Nanobody design against a Streptomyces PknH-like protein

The target is a PknH-like extracellular domain-containing protein from Streptomyces.

Target sequence: MALLTKPLLTSALLPLSQMPAGWSTDNSSTSSGDKTFCDYRQPHKAQVQVFRTFQKGGGLTATVASVGLRQYASASDAAESFAAMEKALESCHKETYQGSVLKYSPMSVDKLGDSSLGVRIDSDGTTALQQFTLDGPTLINVGTGGLADAEADTAIKLLRDQVDRYEAAARQ

Starting nanobody, numbered sequentially rather than by an antibody scheme: DVQLQASGGGSVQAGGSLRLSCVASQNVLGSPFVGWYRQVPGSQRERVALILFDLIFYAGSVEGRFTISRDNAKNSIYLQMNNLKPEDSAVYYCRANPKRTYWGQGTQVTVSS

Computed backbone of the complex, before any changes:
Amino acid sequence: MALLTKPLLTSALLPLSQMPAGWSTDNSSTSSGDKTFCDYRQPHKAQVQVFRTFQKGGGLTATVASVGLRQYASASDAAESFAAMEKALESCHKETYQGSVLKYSPMSVDKLGDSSLGVRIDSDGTTALQQFTLDGPTLINVGTGGLADAEADTAIKLLRDQVDRYEAAARQ
Amino acid sequence: DVQLQASGGGSVQAGGSLRLSCVASQNVLGSPFVGWYRQVPGSQRERVALILFDLIFYAGSVEGRFTISRDNAKNSIYLQMNNLKPEDSAVYYCRANPKRTYWGQGTQVTVSS
């Protein structure tokens, strides 16, 4: 997998045209990036990070999605970062974060890239799904969340589509 | 069973700025979902800004003009509104975990041309 410039990584993010019907863009601001999973601390800092966000619906039951690409200096740095996250999630089933209890449970994901993992996060009747695929020097992330349904089938499809789009760009 | 109260609204001329604050009766603003909503009479409430974990989403109509922030030490969320337009006139509400919070009365923002 080749290292991509920031413009090329940005173009590798899923566009609105590849989202299912009913989704619209919701331009993301800069990620805060501070919250992790329990005691996970990143062993390496990504050199380039790009994200795009979407929403479906507009009322109380709206669902949101994000797609992200985090490119490290090397495949080894990316793999170490993925392994550290995987290890933290093995021992982290819940935490209290700023007065709310976050419950973590495994989420089934397709086997994509070099490795994939998924986590379901529940807090007070809200659900977020976070999926990660390690692919060469890049950590691919798809997140969804919503009050009524985090749309797990959609989330799984989005990860496959995002991985495919990234691989097409990184193999040119 | 948790009351959220938005404040900081008022009247302002187009191009002006306001900063809204949200106070909770209990420590619920650490929820993975916290957000600002607005409503014009006769319309459905619309989401203006949302924090999901550490990701931030904005309605297209307010992008680049509004900024949501969270101060976890103060159990508060804020909405900084710059370059206000008459179309931004509405009652603004904050919410965290809507299944367990009430809308309250919100705070009125009125932007005159």

All structures and binding effects here are predictions, not measurements, and may be mistaken.

The first round gives the binder tyrosine in place of Phe33 and methionine in place of Phe53. Phe33 rests on the target's Thr126, Gly146 and Leu147, and Phe53 on its Leu102 and Ile121. The variant is inferior by the score and is dropped. It has no reliable pose, so contacts cannot explain why.

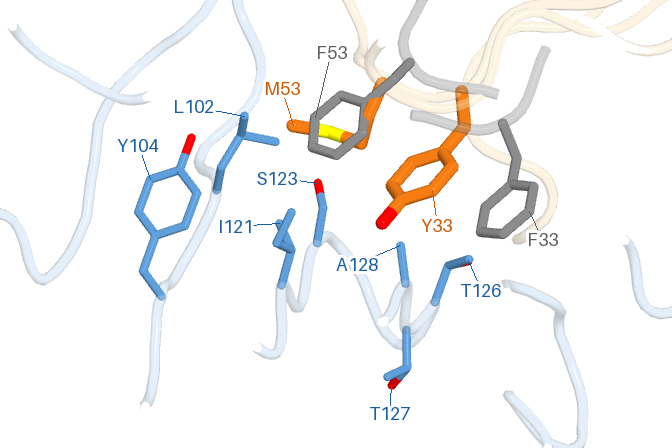
Tyr33 and Met53 near target Leu102, Ile121 and Thr126, with old side chains gray, new ones orange and target residues blue. Here and below, any dashes link polar atoms that lie close in one sampled model; the text goes by what most predictions agree on, which may be fewer bonds.

Next come methionine in place of Leu55, which grazes the target's Ser66, and arginine in place of Pro98, which lies against its Leu147. The modelled interaction gets stronger, and both are kept. Arg98 forms a salt bridge with target Asp124 and hydrogen bonds to Gly99 and Ser100, while binder Lys99 gains a backbone bond to Asp124. Met55 stays peripheral, so the charge pairing is the likelier cause.

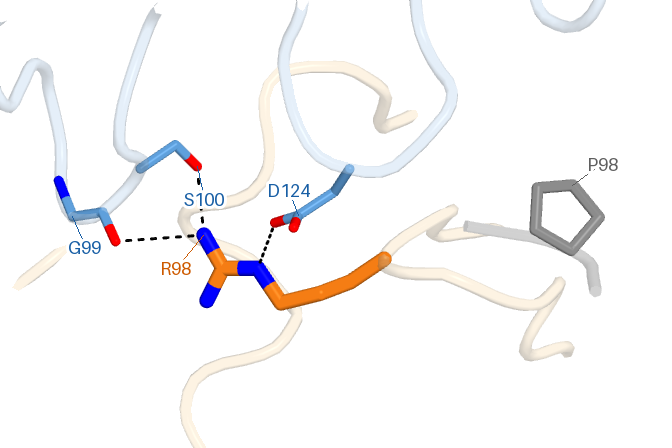
Arginine in place of Pro98 beside target Gly99, Ser100 and Asp124, with the old binder overlaid on the new pose.

Round three tries serine in place of Ile56, phenylalanine in place of Tyr58 and histidine in place of Asn97. Ile56 brushes the target's Ser28 and Ser29, Tyr58 meets its Asn27 and Ser28, and Asn97 touches its Leu147. This design is superior by the score, and all three carry forward. His97 adds target Gly125, and binder Arg47 reaches target Gln55. The added packing may help, though no replacement can be singled out.

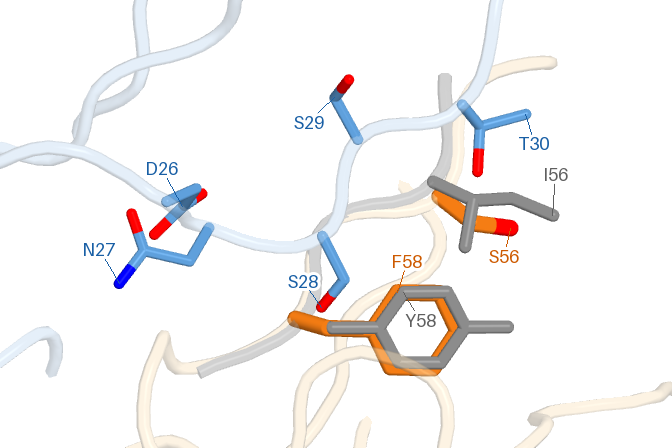
Phe58 and Ser56 along the target loop from Asp26 to Thr30.

Round four puts isoleucine in place of Leu50, lightly touching the target's Ala62 and Val64, and glutamate in place of Asp54, against its Lys35 and Tyr97. The modelled interaction weakens, and neither is kept. Glu54 has the same partners, Ile50 slips off Val64, and binder Arg70 loses a hydrogen bond to target Gln98. These small shifts offer no clear explanation.

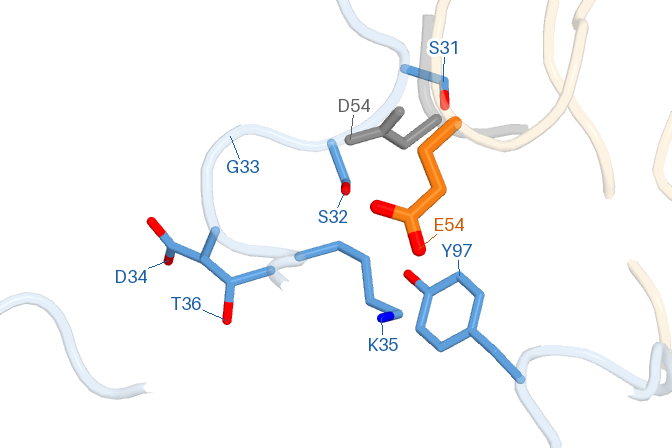
Glutamate in place of Asp54 near target Lys35 and Tyr97.

Leucine in place of Pro32 is then paired with aspartate in place of Phe33. The proline touches the target's Thr126, and the phenylalanine its Ala62 and Leu147. The pair is far inferior by the score and is discarded. Leu32 adds target Ser123, but Asp33 leaves both former partners for Thr126. A charge probably suits this nonpolar patch poorly.

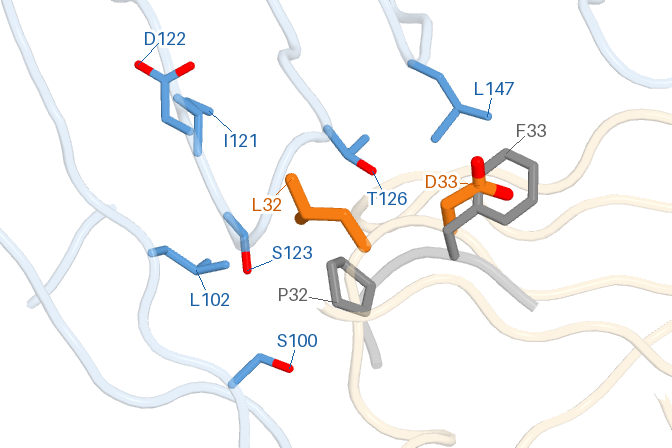
Leu32 and Asp33 near target Ser123, Thr126 and Leu147.

Round six brings aspartate in place of Ala59, which skims the target's Asp26 and Ser28, and tryptophan in place of Arg95, which hydrogen bonds to its Leu60 backbone. The modelled interaction gets much weaker, so both are dropped. Trp95 leans on target Leu147 without that bond, a plausible cost. Asp59 only grazes target Gln55.

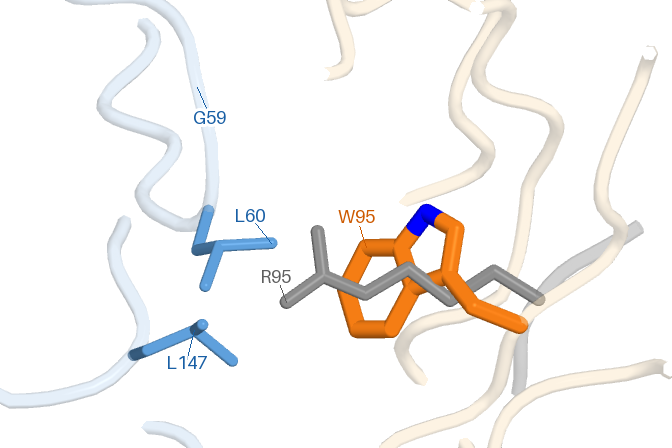
Tryptophan in place of Arg95 with target Gly59, Leu60 and Leu147.

Round seven has phenylalanine in place of Pro32, on the target's Thr126, and aspartate in place of Phe57, on its Thr53 and Val64. It is inferior by the score and is set aside. Phe32 spreads across target Leu102, Ile121 and their neighbours, but Asp57 gives up the ring's packing and sits near target Asp26. Repulsion between the acids may outweigh the added contact.

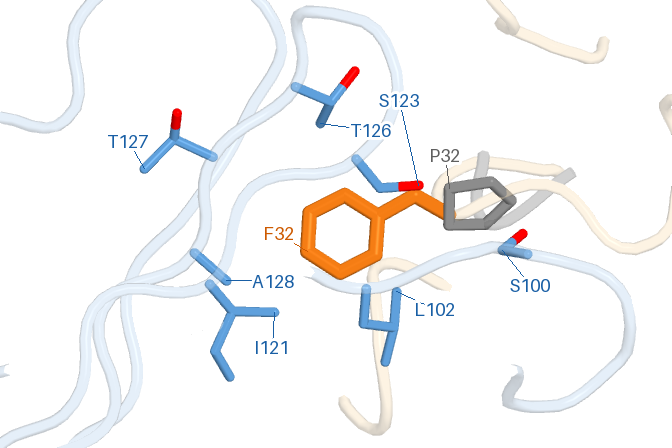
Phenylalanine in place of Pro32 among target Leu102, Ile121, Ser123 and Thr126.

In CDR3, methionine goes in place of His97, which touches the target's Gly125 and Leu147, and asparagine in place of Arg98, which engages its Ser100 and Asp124. The modelled interaction is much weaker, and the pair is rejected. No dependable pose emerges, but neutral asparagine cannot form the salt bridge, which may contribute.

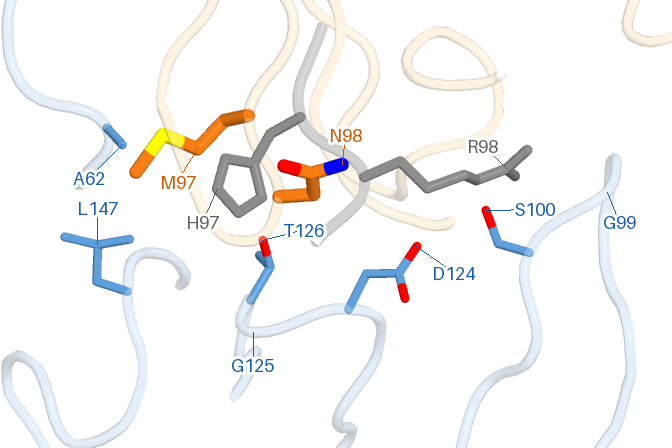
Met97 and Asn98 near target Ser100, Asp124, Gly125 and Leu147.

Round nine combines tyrosine in place of Phe53, isoleucine in place of Ser56 and glycine in place of Lys99. Phe53 covers the target's Leu102, Ile121 and Thr126 to Ala128, Ser56 brushes its Ser29 and Thr30, and Lys99 holds its Asp124. The result is inferior by the score, and none is retained. Tyr53 adds hydrogen bonds to target Ile121 and Thr126, and Ile56 a backbone bond to Ser29. Gly99 keeps only its backbone bond, so losing lysine's packing and charge near Asp124 may be the cost.

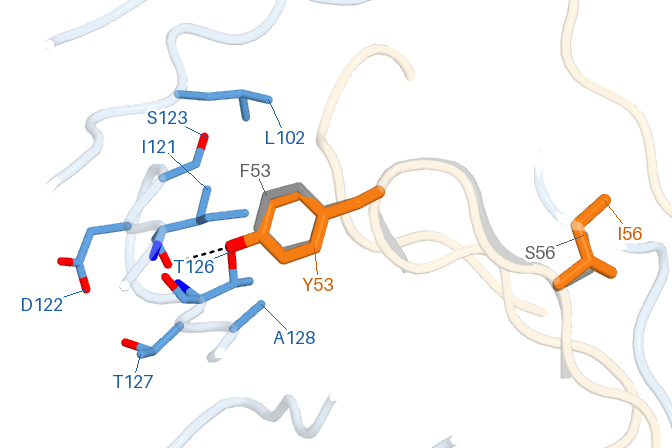
Tyr53 and Ile56, shown with target Leu102, Ile121 and Thr126.

Tyrosine in place of Phe53 returns, now with methionine in place of Phe33, which lies on the target's Ala62 and Leu147. The modelled interaction strengthens, making this the best design so far. Tyr53 keeps most of the old ring's contacts and hydrogen bonds to target Thr126. Met33 retains Leu147, and binder Pro32, Tyr37 and Leu50 gain packing. Flexible methionine may let the surfaces settle together, although neither replacement is tested alone.

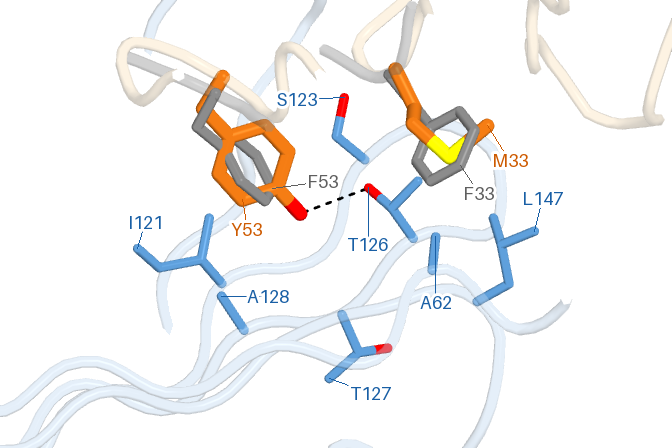
Tyr53 and Met33 with target Ala62, Ile121, Thr126 and Leu147.

Round eleven uses glutamine in place of Ser31, just touching the target's Ser100, and tyrosine in place of Phe57, against its Asp26, Thr53 and Val64. By the score it is far inferior, and it is abandoned. Gln31 bonds to target Gln98 and Ser100, but Tyr57 loses Asp26, and binder Gly30 and Phe58 lose backbone bonds. The larger side chains may disturb the loops' seating.

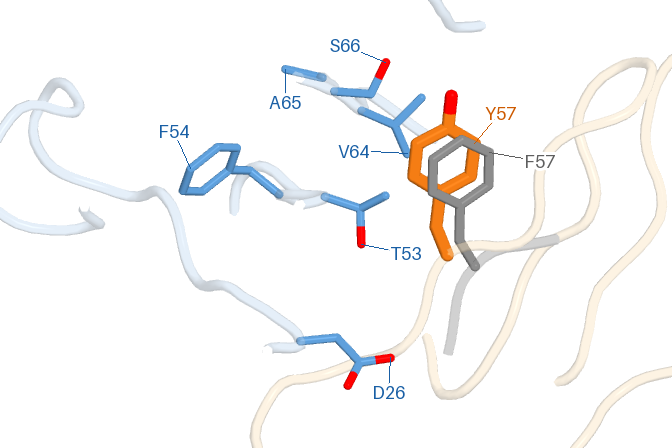
Tyrosine in place of Phe57 near target Asp26, Thr53 and Val64.

Tyrosine in place of Met33, on the target's Leu147, is next tried with serine in place of Phe57, on its Asp26, Thr53 and Val64. The modelled interaction weakens sharply, and neither stays. Tyr33 and Ser57 hydrogen bond to target Ala62 and Gln55 respectively, but serine keeps only Val64 of the ring's partners, and binder Tyr37 loses target Gly59. The new bonds apparently cannot repay the lost packing.

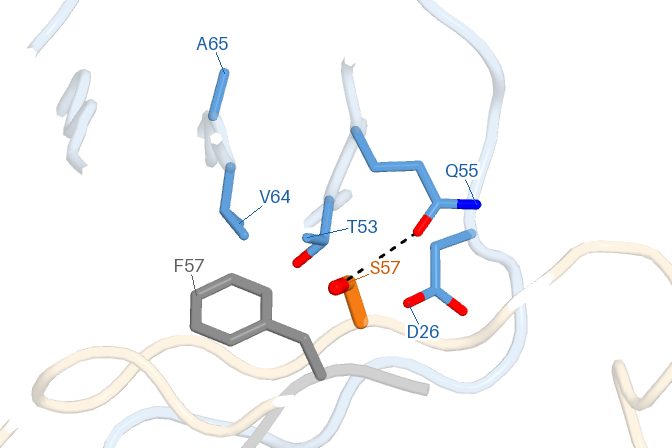
Serine in place of Phe57 near target Thr53, Gln55 and Val64.

Round thirteen places threonine in place of Gly30, whose backbone bonds to the target's Ser100, and glycine in place of Ser31, which grazes the same residue. The score is about level, and the best design so far stands. Both new residues bond to Ser100 through their backbones, suggesting these particular side chains matter little.

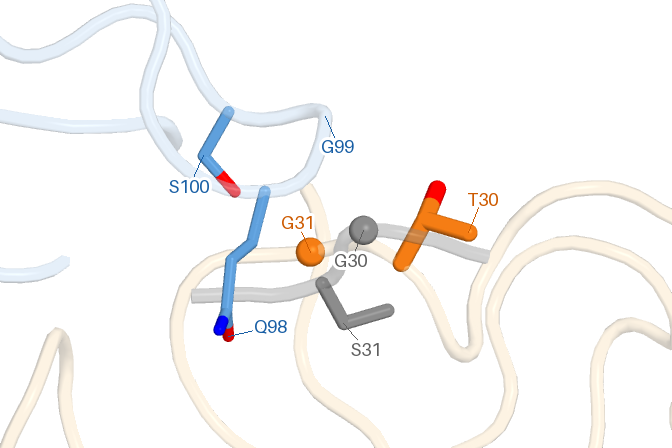
Thr30 and Gly31 beside target Gln98, Gly99 and Ser100.

Then come histidine in place of Ser56, at the edge of the target's Ser29 and Thr30, and tyrosine in place of Phe58, backbone-bonded to its Asn27. The modelled interaction is essentially unchanged, and neither is adopted. His56 brushes target Ser32, and Tyr58 trades the bond for packing on Ser28. This rim seems tolerant.

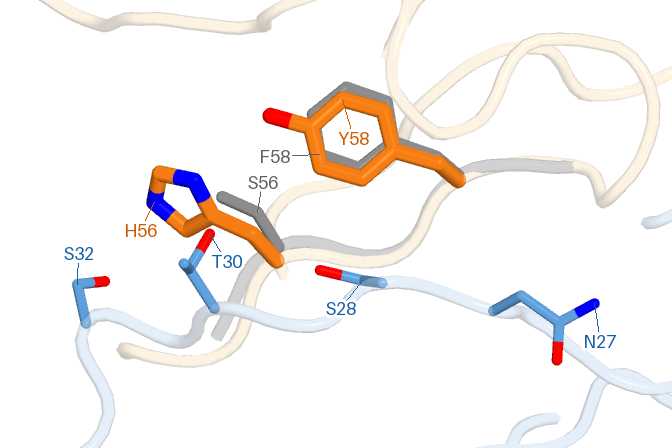
Tyr58 and His56 near target Asn27, Ser28 and Ser32.

Round fifteen sets serine in place of Tyr53, which spans the target's Leu102, Ile121, Thr126 and Ala128, and tyrosine in place of Arg98, which binds its Gly99 and Asp124. The variant is far inferior by the score and is dropped. Its pose is uncertain, but removing both a well-packed ring and a salt bridge is a likely cause.

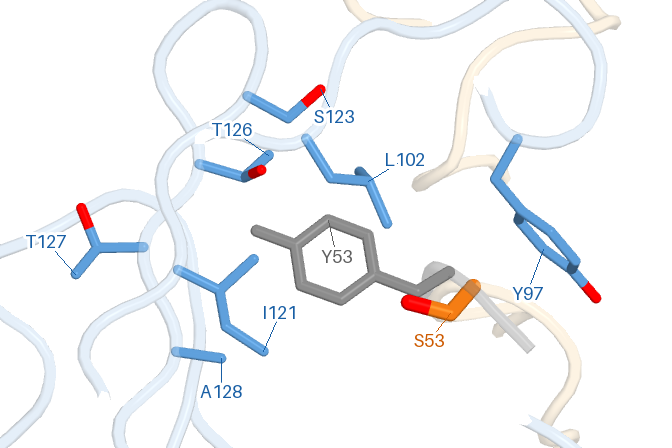
Serine in place of Tyr53 near target Leu102, Ile121 and Thr126, with the variant overlaid on the earlier pose.

Round sixteen introduces glutamate in place of Leu50, on the target's Ala62, and arginine in place of Thr101, which skims its Leu147. The modelled interaction gets far weaker, and both are discarded. Without a trustworthy pose, one can only suspect that charges fit badly against these nonpolar residues.

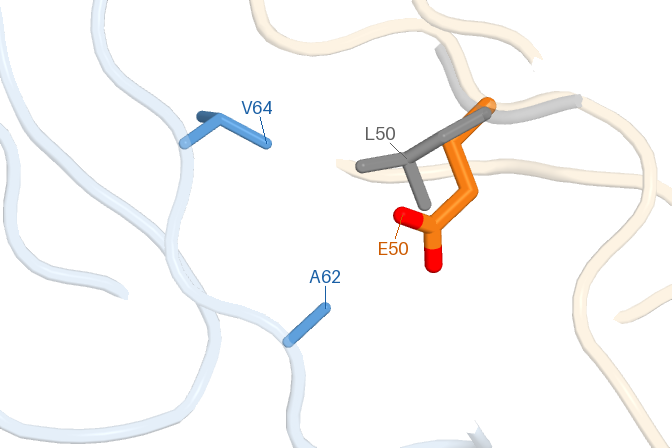
Glutamate in place of Leu50 near target Ala62 and Val64.

The best design overall comes from round ten, carrying Met33, Tyr53, Met55, Ser56, Phe58, His97 and Arg98. It is far superior to the start by the score, with a confidently predicted interface.

Final sequence: DVQLQASGGGSVQAGGSLRLSCVASQNVLGSPMVGWYRQVPGSQRERVALILYDMSFFAGSVEGRFTISRDNAKNSIYLQMNNLKPEDSAVYYCRAHRKRTYWGQGTQVTVSS

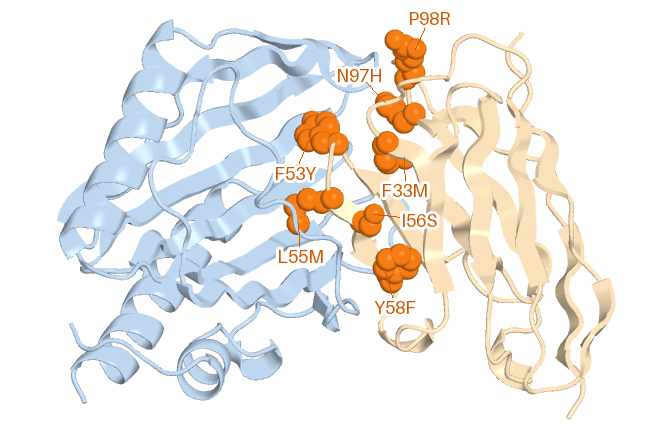
The final complex, with the target pale blue, the binder pale orange and side chains differing from the start as orange spheres.

For this target, the predictions favor nonpolar packing bordered by specific polar contacts. The binder's position 53 appears to want an aromatic ring over target Leu102 and Ile121, position 57 phenylalanine on Thr53 and Val64, position 33 methionine against Leu147, and position 50 leucine by Ala62. They also favor Arg98 and Lys99 at target Asp124, His97 by Leu147, and Arg95 at the Leu60 backbone. Binder positions 30, 56 and 58 look more forgiving.

The predictions discourage acids at binder positions 33, 50 and 57, tyrosine at 33 or 57, and trading packed rings for serine. Extra hydrogen bonds do not reliably offset lost packing. Since every round combines replacements, these preferences for individual positions remain inferences.